The target is an enamine/imine deaminase from Legionella.

Target sequence: MKKLIEVDNVYNYDHLGFTNCVSYNGIIYITGQAGIDAQGNLVDPGIKEQAVKTFENIQTVLKAAGASLADILAMTCFIVDIEKNGPAFFATRAKMMPVNSFTSASIGISKLAMPGLLVEVQCTAALPSKTHL

Starting minibinder sequence: SKSYKKNYREAAEVLRGLAAYLKSAGKIESAEEFVRIEGFGLRGIYMFASTKEEFAELMRDFFLSVAEDYEKKGADMSAFRKATNELYEEITS

In silico complex, binder last:
Amino acid sequence: MKKLIEVDNVYNYDHLGFTNCVSYNGIIYITGQAGIDAQGNLVDPGIKEQAVKTFENIQTVLKAAGASLADILAMTCFIVDIEKNGPAFFATRAKMMPVNSFTSASIGISKLAMPGLLVEVQCTAALPSKTHL
Amino acid sequence: SKSYKKNYREAAEVLRGLAAYLKSAGKIESAEEFVRIEGFGLRGIYMFASTKEEFAELMRDFFLSVAEDYEKKGADMSAFRKATNELYEEITS
Repeated sequence: MKKLIEVDNVYNYDHLGFTNCVSYNGIIYITGQAGIDAQGNLVDPGIKEQAVKTFENIQTVLKAAGASLADILAMTCFIVDIEKNGPAFFATRAKMMPVNSFTSASIGISKLAMPGLLVEVQCTAALPSKTHL
Repeated sequence: SKSYKKNYREAAEVLRGLAAYLKSAGKIESAEEFVRIEGFGLRGIYMFASTKEEFAELMRDFFLSVAEDYEKKGADMSAFRKATNELYEEITS
């Protein structure tokens, strides 16, 4: 049964016609996250700070679904100027993710949907079923 | 394989030297973890570059960004900056 999962302390997308988190058949679908705060403001012009905030936002969404970064199955990474910004993003991701625990694609793009965004990450994750009692 | 694989290995040695220094200076807890994390950045550079000159430019920019991060944490990064520039000059000479 499809469930919409309410998430606090991340930007709310309802006014744009979509939501942060949906679960169905044991899979968590997470809207693309970026380096913005809950008010929609860019946290920093720099790639490292944006990457950190992106993964913090993903972690917040996962926590609302009862999951963690360790439950991520797949991610797609959209990176502006990937030759320039990719290295710091990959190092940041390595710091924040469990080693070798997810599938990935990384795509260089010319622009993201909001001014100043350098990275956006869209994930799916496994819904923990054995941890409920 | 790429004609600058040796230069990639040399850059990895510079990172290992930095990791040992930062651990001894109390700025990181694990030299191995530092090398693993920053190594993903360096591997990305090796993948993206199409010439050794492009590798050198991307490597220098990445290493100088790492230097800025640790200077903000109070580390003396002058030796690492010097090693980075020397490697850049070696590759591009």

Every structure and binding change here is a computational prediction, not a measurement.

Problem: How would you describe the impact of F48I on binding?

Solution: Negative, the prediction says. In the parent, the best design so far, F48 sits on the binder's second helix and rests against target residues I82, E83 and F90. The mutant cannot be placed reliably on the target, so its contacts are unknown. Isoleucine branches right beside the backbone, which may fit poorly here. We keep the parent.

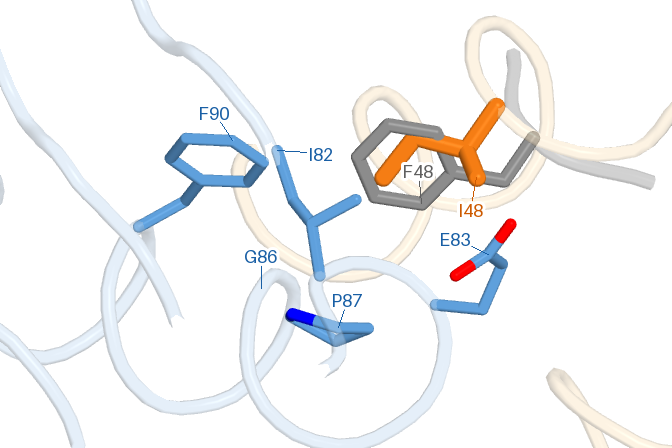
F48I, with the old side chain in gray, the new one in orange, and target residues I82, E83, G86, P87 and F90 in blue. These views use one predicted model apiece and draw its polar contacts as dashes; some don't hold up in repeat predictions, and the text doesn't count them.

Problem: Does the F40A mutant hold on to the target more tightly?

Solution: Seemingly yes, with a large predicted gain. F40, also on helix 2, lies against the target's F90 and A94, while alanine keeps just the F90 contact. Less contact gives a better result, which suggests that the ring crowds this spot and keeps the helix from settling. F40A carries forward.

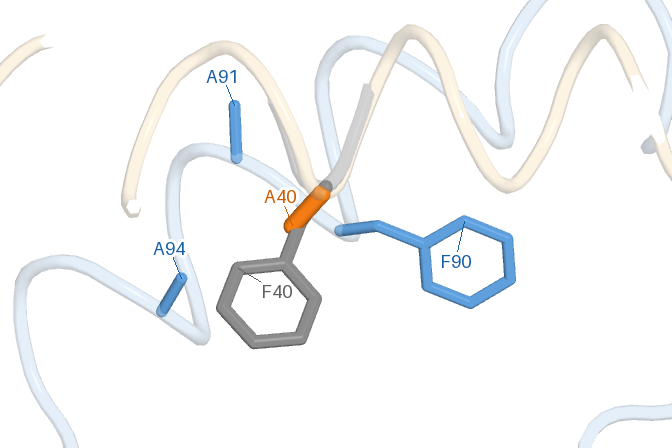
F40A beside target residues F90, A91 and A94.

Problem: So if I introduce I37F, does binding go down?

Solution: Yes, predicted binding drops. I37 on helix 2 meets the target's A91, A94 and K95. Phenylalanine keeps the last two but loses A91, so the flat ring may match this surface less well despite being hydrophobic too. I37 stays.

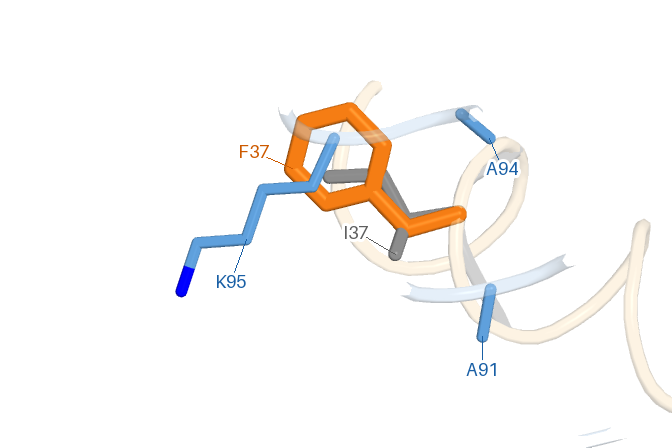
I37F with target residues A91, A94 and K95.

Problem: Can you tell me whether I45A improves or worsens binding to the target?

Solution: It improves predicted binding. I45 on helix 2 presses against the target's P87, which alanine only grazes. As at position 40, trimming a side chain plausibly lets the helix sit more comfortably, here opposite a rigid proline ring. I45A joins the parent.

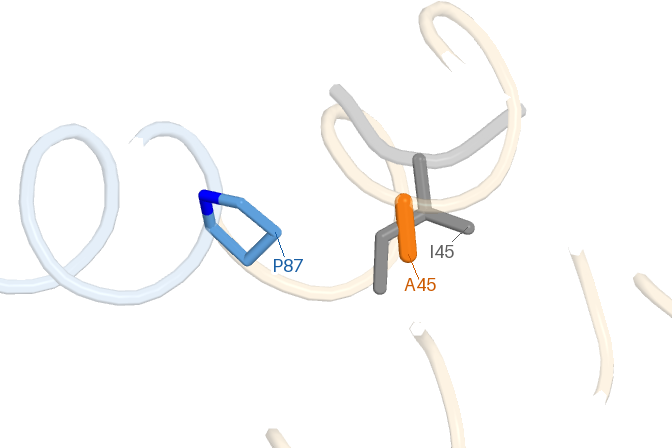
I45A next to target residue P87.

Problem: Please excuse the basic question, but what does I37L do to affinity?

Solution: It sharply reduces predicted affinity. Leucine touches the target's A94 and K95, just as isoleucine does in this parent, but its neighbors change. The binder's R36 loses its hydrogen bond to the backbone of target A94, while the binder's E38 gains a salt bridge to target K95. That looks like a poor trade, and we keep I37.

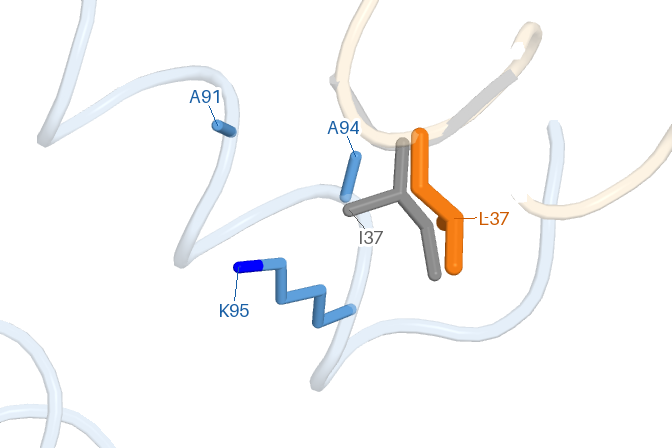
I37L facing target residues A91, A94 and K95.

Problem: Would G41D be a step backward for this binder?

Solution: Yes, modelled binding worsens greatly. G41 on helix 2 just brushes the target's P87 and A91, and the mutant has no dependable bound arrangement. Aspartate probably forces both bulk and charge into a tight, nonpolar space that suits glycine. The parent stands.

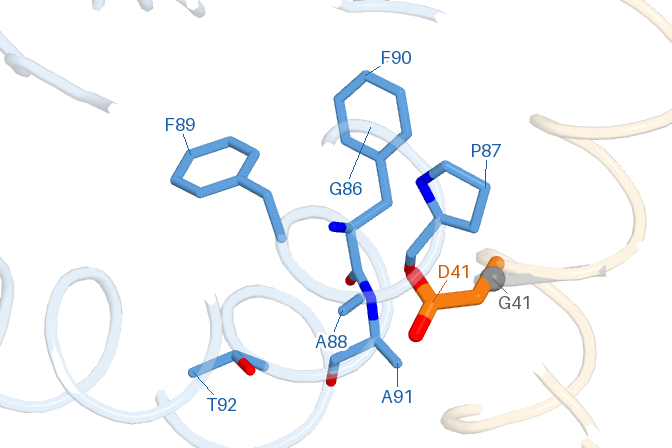
G41D laid onto the parent's pose, with target residues G86 through T92.

Problem: What impact does I37W have on binding?

Solution: Negligible, going by the prediction. Tryptophan leans on the target's A94 and K95, as isoleucine does. Since this much larger side chain is tolerated, size alone cannot explain the losses with phenylalanine and leucine. With nothing gained, I37 remains.

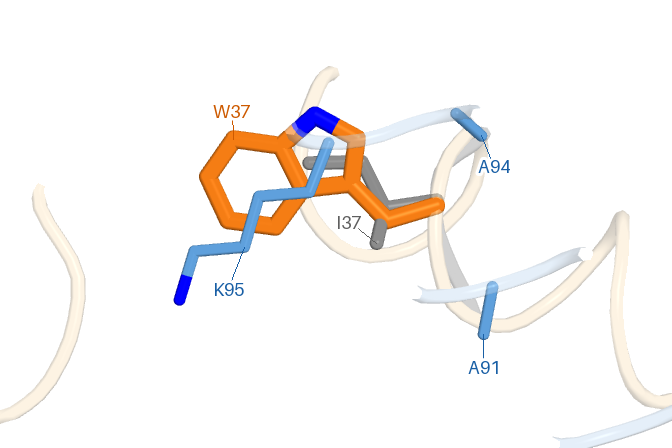
I37W alongside target residues A91, A94 and K95.

Problem: Does a mutant combining R36M, A45K, F48I and D69Q grip the target more tightly?

Solution: Seemingly not; its predicted grip loosens drastically, and its position on the target becomes uncertain. In the parent, R36 hydrogen-bonds to target A94 and touches V99, A45 skims target P87, and F48 covers target I82, E83, G86 and F90. D69, on helix 3, forms a salt bridge with the target's K48.

Methionine cannot make arginine's hydrogen bond, glutamine lacks aspartate's charge, lysine restores bulk where trimming helps, and F48I is unfavorable alone. Any of these could contribute, and none carries forward.

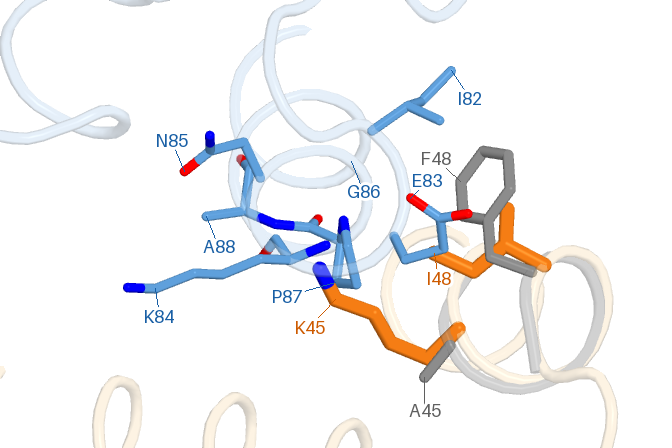
F48I and A45K laid onto the parent's pose, with target residues I82 through A88.

Problem: So if I introduce F48L, does binding drop?

Solution: No, it is predicted to go up. Leucine holds on to the target's I82 and E83 but gives up G86 and F90, and the binder's A40 also eases away from F90. Close packing on F90 therefore seems dispensable. Leucine branches farther from the backbone than isoleucine and generally suits helices better, which may explain their opposite results, although the parents differ. F48L is kept.

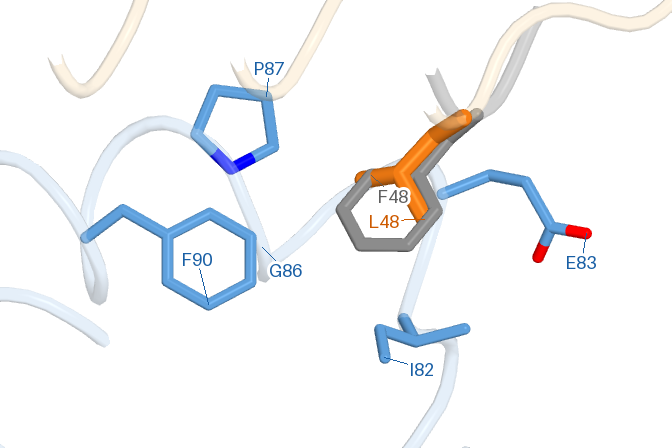
F48L among target residues I82, E83, G86, P87 and F90.

Problem: Do A40Y, G44M, L48E and D69W together improve or worsen binding?

Solution: They worsen predicted binding severely. On helix 2, Y40 and M44 press on the target's F90 where the parent makes only light contact, and E48 loses leucine's packing on target I82 and E83. W69 spreads across target K48, E49 and V52 but cannot form the salt bridge.

Elsewhere, the binder's R36 lets go of target A94 and V99, and its S65 loses a backbone hydrogen bond with target K48. New contacts, including a salt bridge from binder E38 to that lysine, apparently fail to compensate. No single mutation can be blamed, and the parent stays.

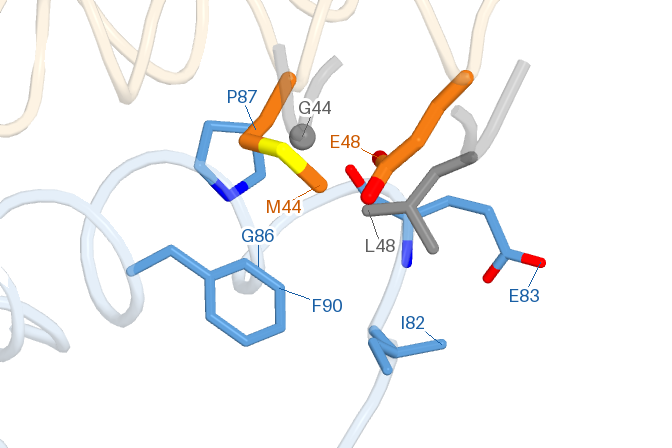
L48E and G44M with target residues I82, E83, G86, P87 and F90.

Problem: What does the combination of R36H, I37V, F62I and D69L do to affinity?

Solution: It reduces computed affinity a great deal. H36 preserves the hydrogen bond to target A94, and V37 touches target A91 as well as K95. The visible losses are on helix 3. Where F62 spans the target's P87, A88 and A91, isoleucine reaches only P87. L69 loses hold of target K48, as does the binder's S65, and binder L58 leaves target E83. A loosened helix 3 is a plausible cause, though the mutations are not separated. All four are dropped.

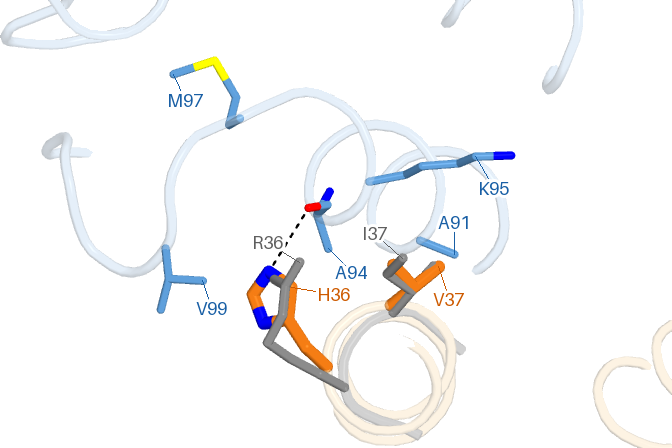
R36H and I37V near target residues A91, A94, K95, M97 and V99.

Problem: Would R36E, I37E, A40Y and L48M together be a step backward?

Solution: Yes, predicted binding is much worse. E36 loses arginine's contacts with target A94 and V99. E37 lies against target A94 and K95, Y40 puts a ring back against target F90 and A94, and M48 adds target P87 to leucine's contacts. The binder's E38 also pairs with target K95. The missing hydrogen bond at 36 and renewed bulk at 40 are reasonable suspects, but neither is isolated. We keep the parent.

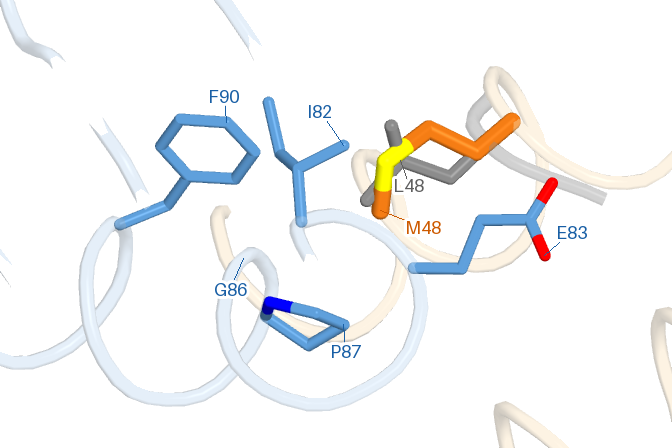
L48M beside target residues I82, E83, G86, P87 and F90.

Problem: How would you describe the effect of A25K on binding?

Solution: Most likely negligible, according to the prediction. Position 25 is on helix 1, where neither alanine nor lysine makes lasting contact with the target, so the added charge has no evident partner there. The parent is unchanged.

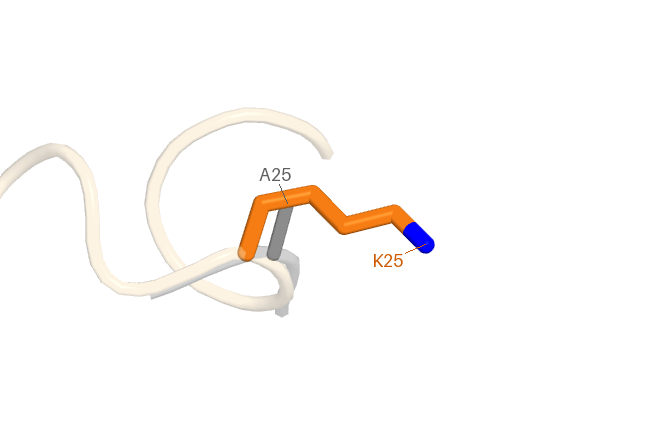
A25K, with no target residue close enough to show.

Problem: Does the mutant with L18A, S24E, A25K and E54R hold on more tightly?

Solution: Seemingly yes; predicted binding improves. Positions 18, 24 and 25 on helix 1 make no consistent target contact before or after. On helix 3, E54 sits close to the target's E83, putting two negative charges together, and arginine turns that encounter into a salt bridge. This is the likeliest explanation, though E54R is not tested alone and indirect effects from helix 1 remain possible. All four mutations carry forward.

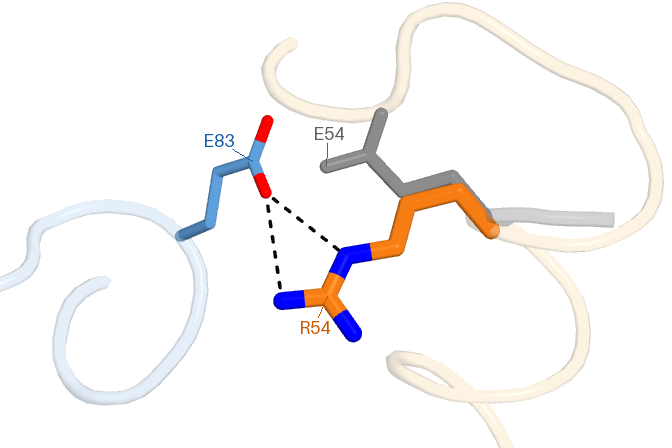
E54R next to target residue E83.

Problem: If I introduce I37L into this new parent, does binding go down?

Solution: Yes, it drops in the prediction. Isoleucine here touches the target's A91 and K95, while leucine touches A94 and K95. Once again, binder E38 gains a salt bridge to target K95 and binder R36 loses its hydrogen bond to target A94. Even ending a close approach between two positive charges, binder K73 and target K95, does not offset the change. The repeat suggests that isoleucine helps keep R36 in position, and I37 stays.

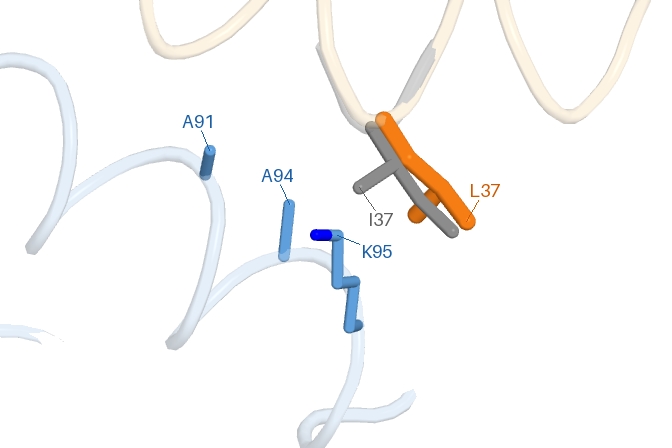
I37L with target residues A91, A94 and K95.

Problem: Can you tell me whether G44L improves or worsens binding?

Solution: It worsens modelled binding. G44 on helix 2 only skims the target's P87 and F90, whereas leucine pushes against both and also reaches G86. The extra contact probably acts as a wedge between the helices. Glycine is retained.

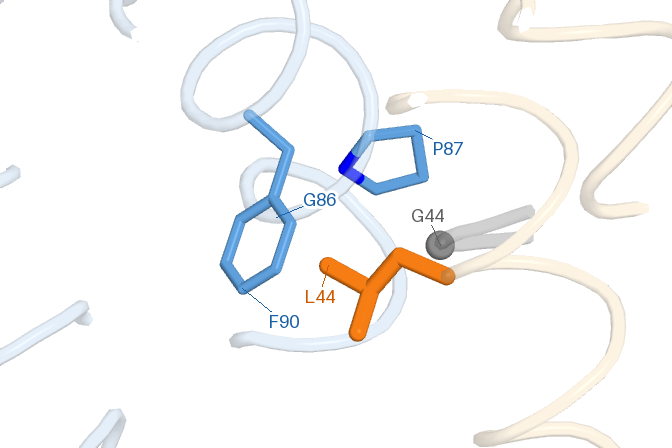
G44L opposite target residues G86, P87 and F90.

Problem: Another basic question: what does E29K do to affinity?

Solution: It leaves predicted affinity about where it is. Position 29 lies in a binder loop, and neither side chain engages the target steadily, which fits the lack of response to reversing its charge. E29 stays.

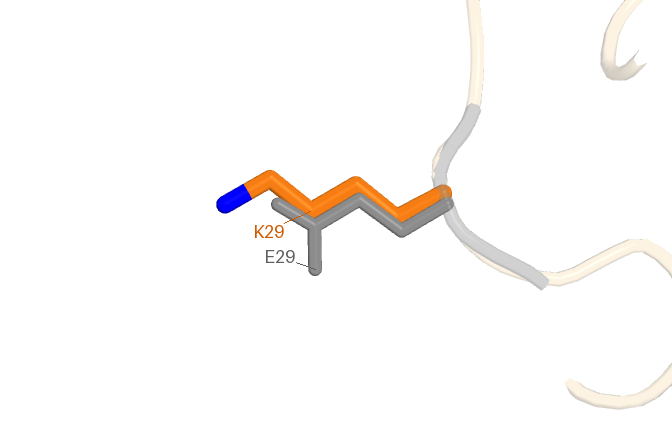
E29K, with no target residue near enough to draw.

Problem: Would D69E set this binder back?

Solution: No, the prediction is more like standing still. D69 both nestles against the target's K48 and forms a salt bridge with it. The longer glutamate loses the packing but keeps the bridge, suggesting that charge matters more here than exact length. We keep D69.

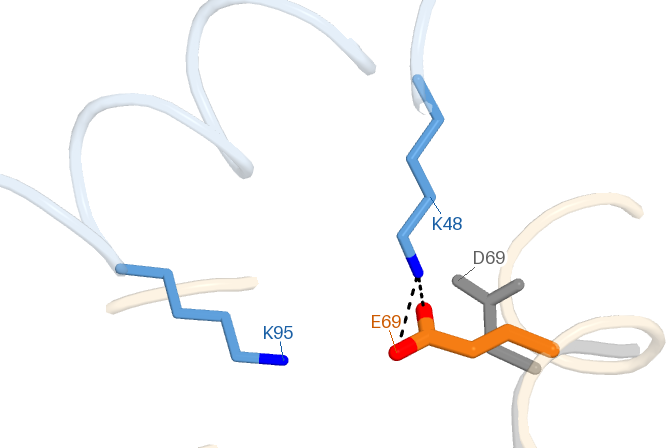
D69E with target residues K48 and K95.

The best design overall carries L18A, S24E, A25K, F40A, I45A, F48L and E54R, and its predicted binding is far better than that of the starting design.

Final sequence: SKSYKKNYREAAEVLRGAAAYLKEKGKIESAEEFVRIEGAGLRGAYMLASTKERFAELMRDFFLSVAEDYEKKGADMSAFRKATNELYEEITS

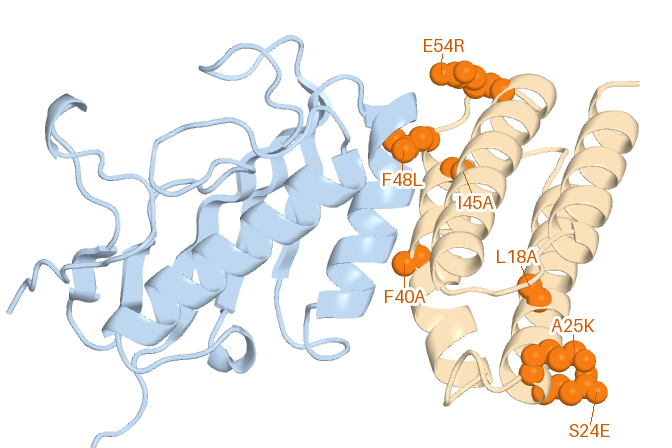
The final complex, with the target in pale blue, the binder in pale orange, and side chains that differ from the start as orange spheres.

So what does this target want? The predictions favor a binder whose helices 2 and 3 carry the interface, with small residues along the middle of helix 2: alanine at 40 and 45, and glycine at 41 and 44. On either side, hydrophobic shape matters. Leucine at 48 suits the target's I82 and E83, and isoleucine at 37 suits its A91 and K95, with tryptophan faring about as well. On helix 3, L58 rests on target E83 and F62 covers target P87, A88 and A91, although neither is tested alone.

Around that patch, the favored design places polar partners: R36 for the backbone of target A94, S65 and an acidic residue at 69 for target K48, and R54 for target E83. Their individual worth is inferred from contacts and combined mutants.

The predictions argue against bulk at binder positions 40, 44 and 45, aspartate at 41, isoleucine at 48, and leucine or phenylalanine at 37. Against this surface, they repeatedly favor leaving room for the helix over adding contacts.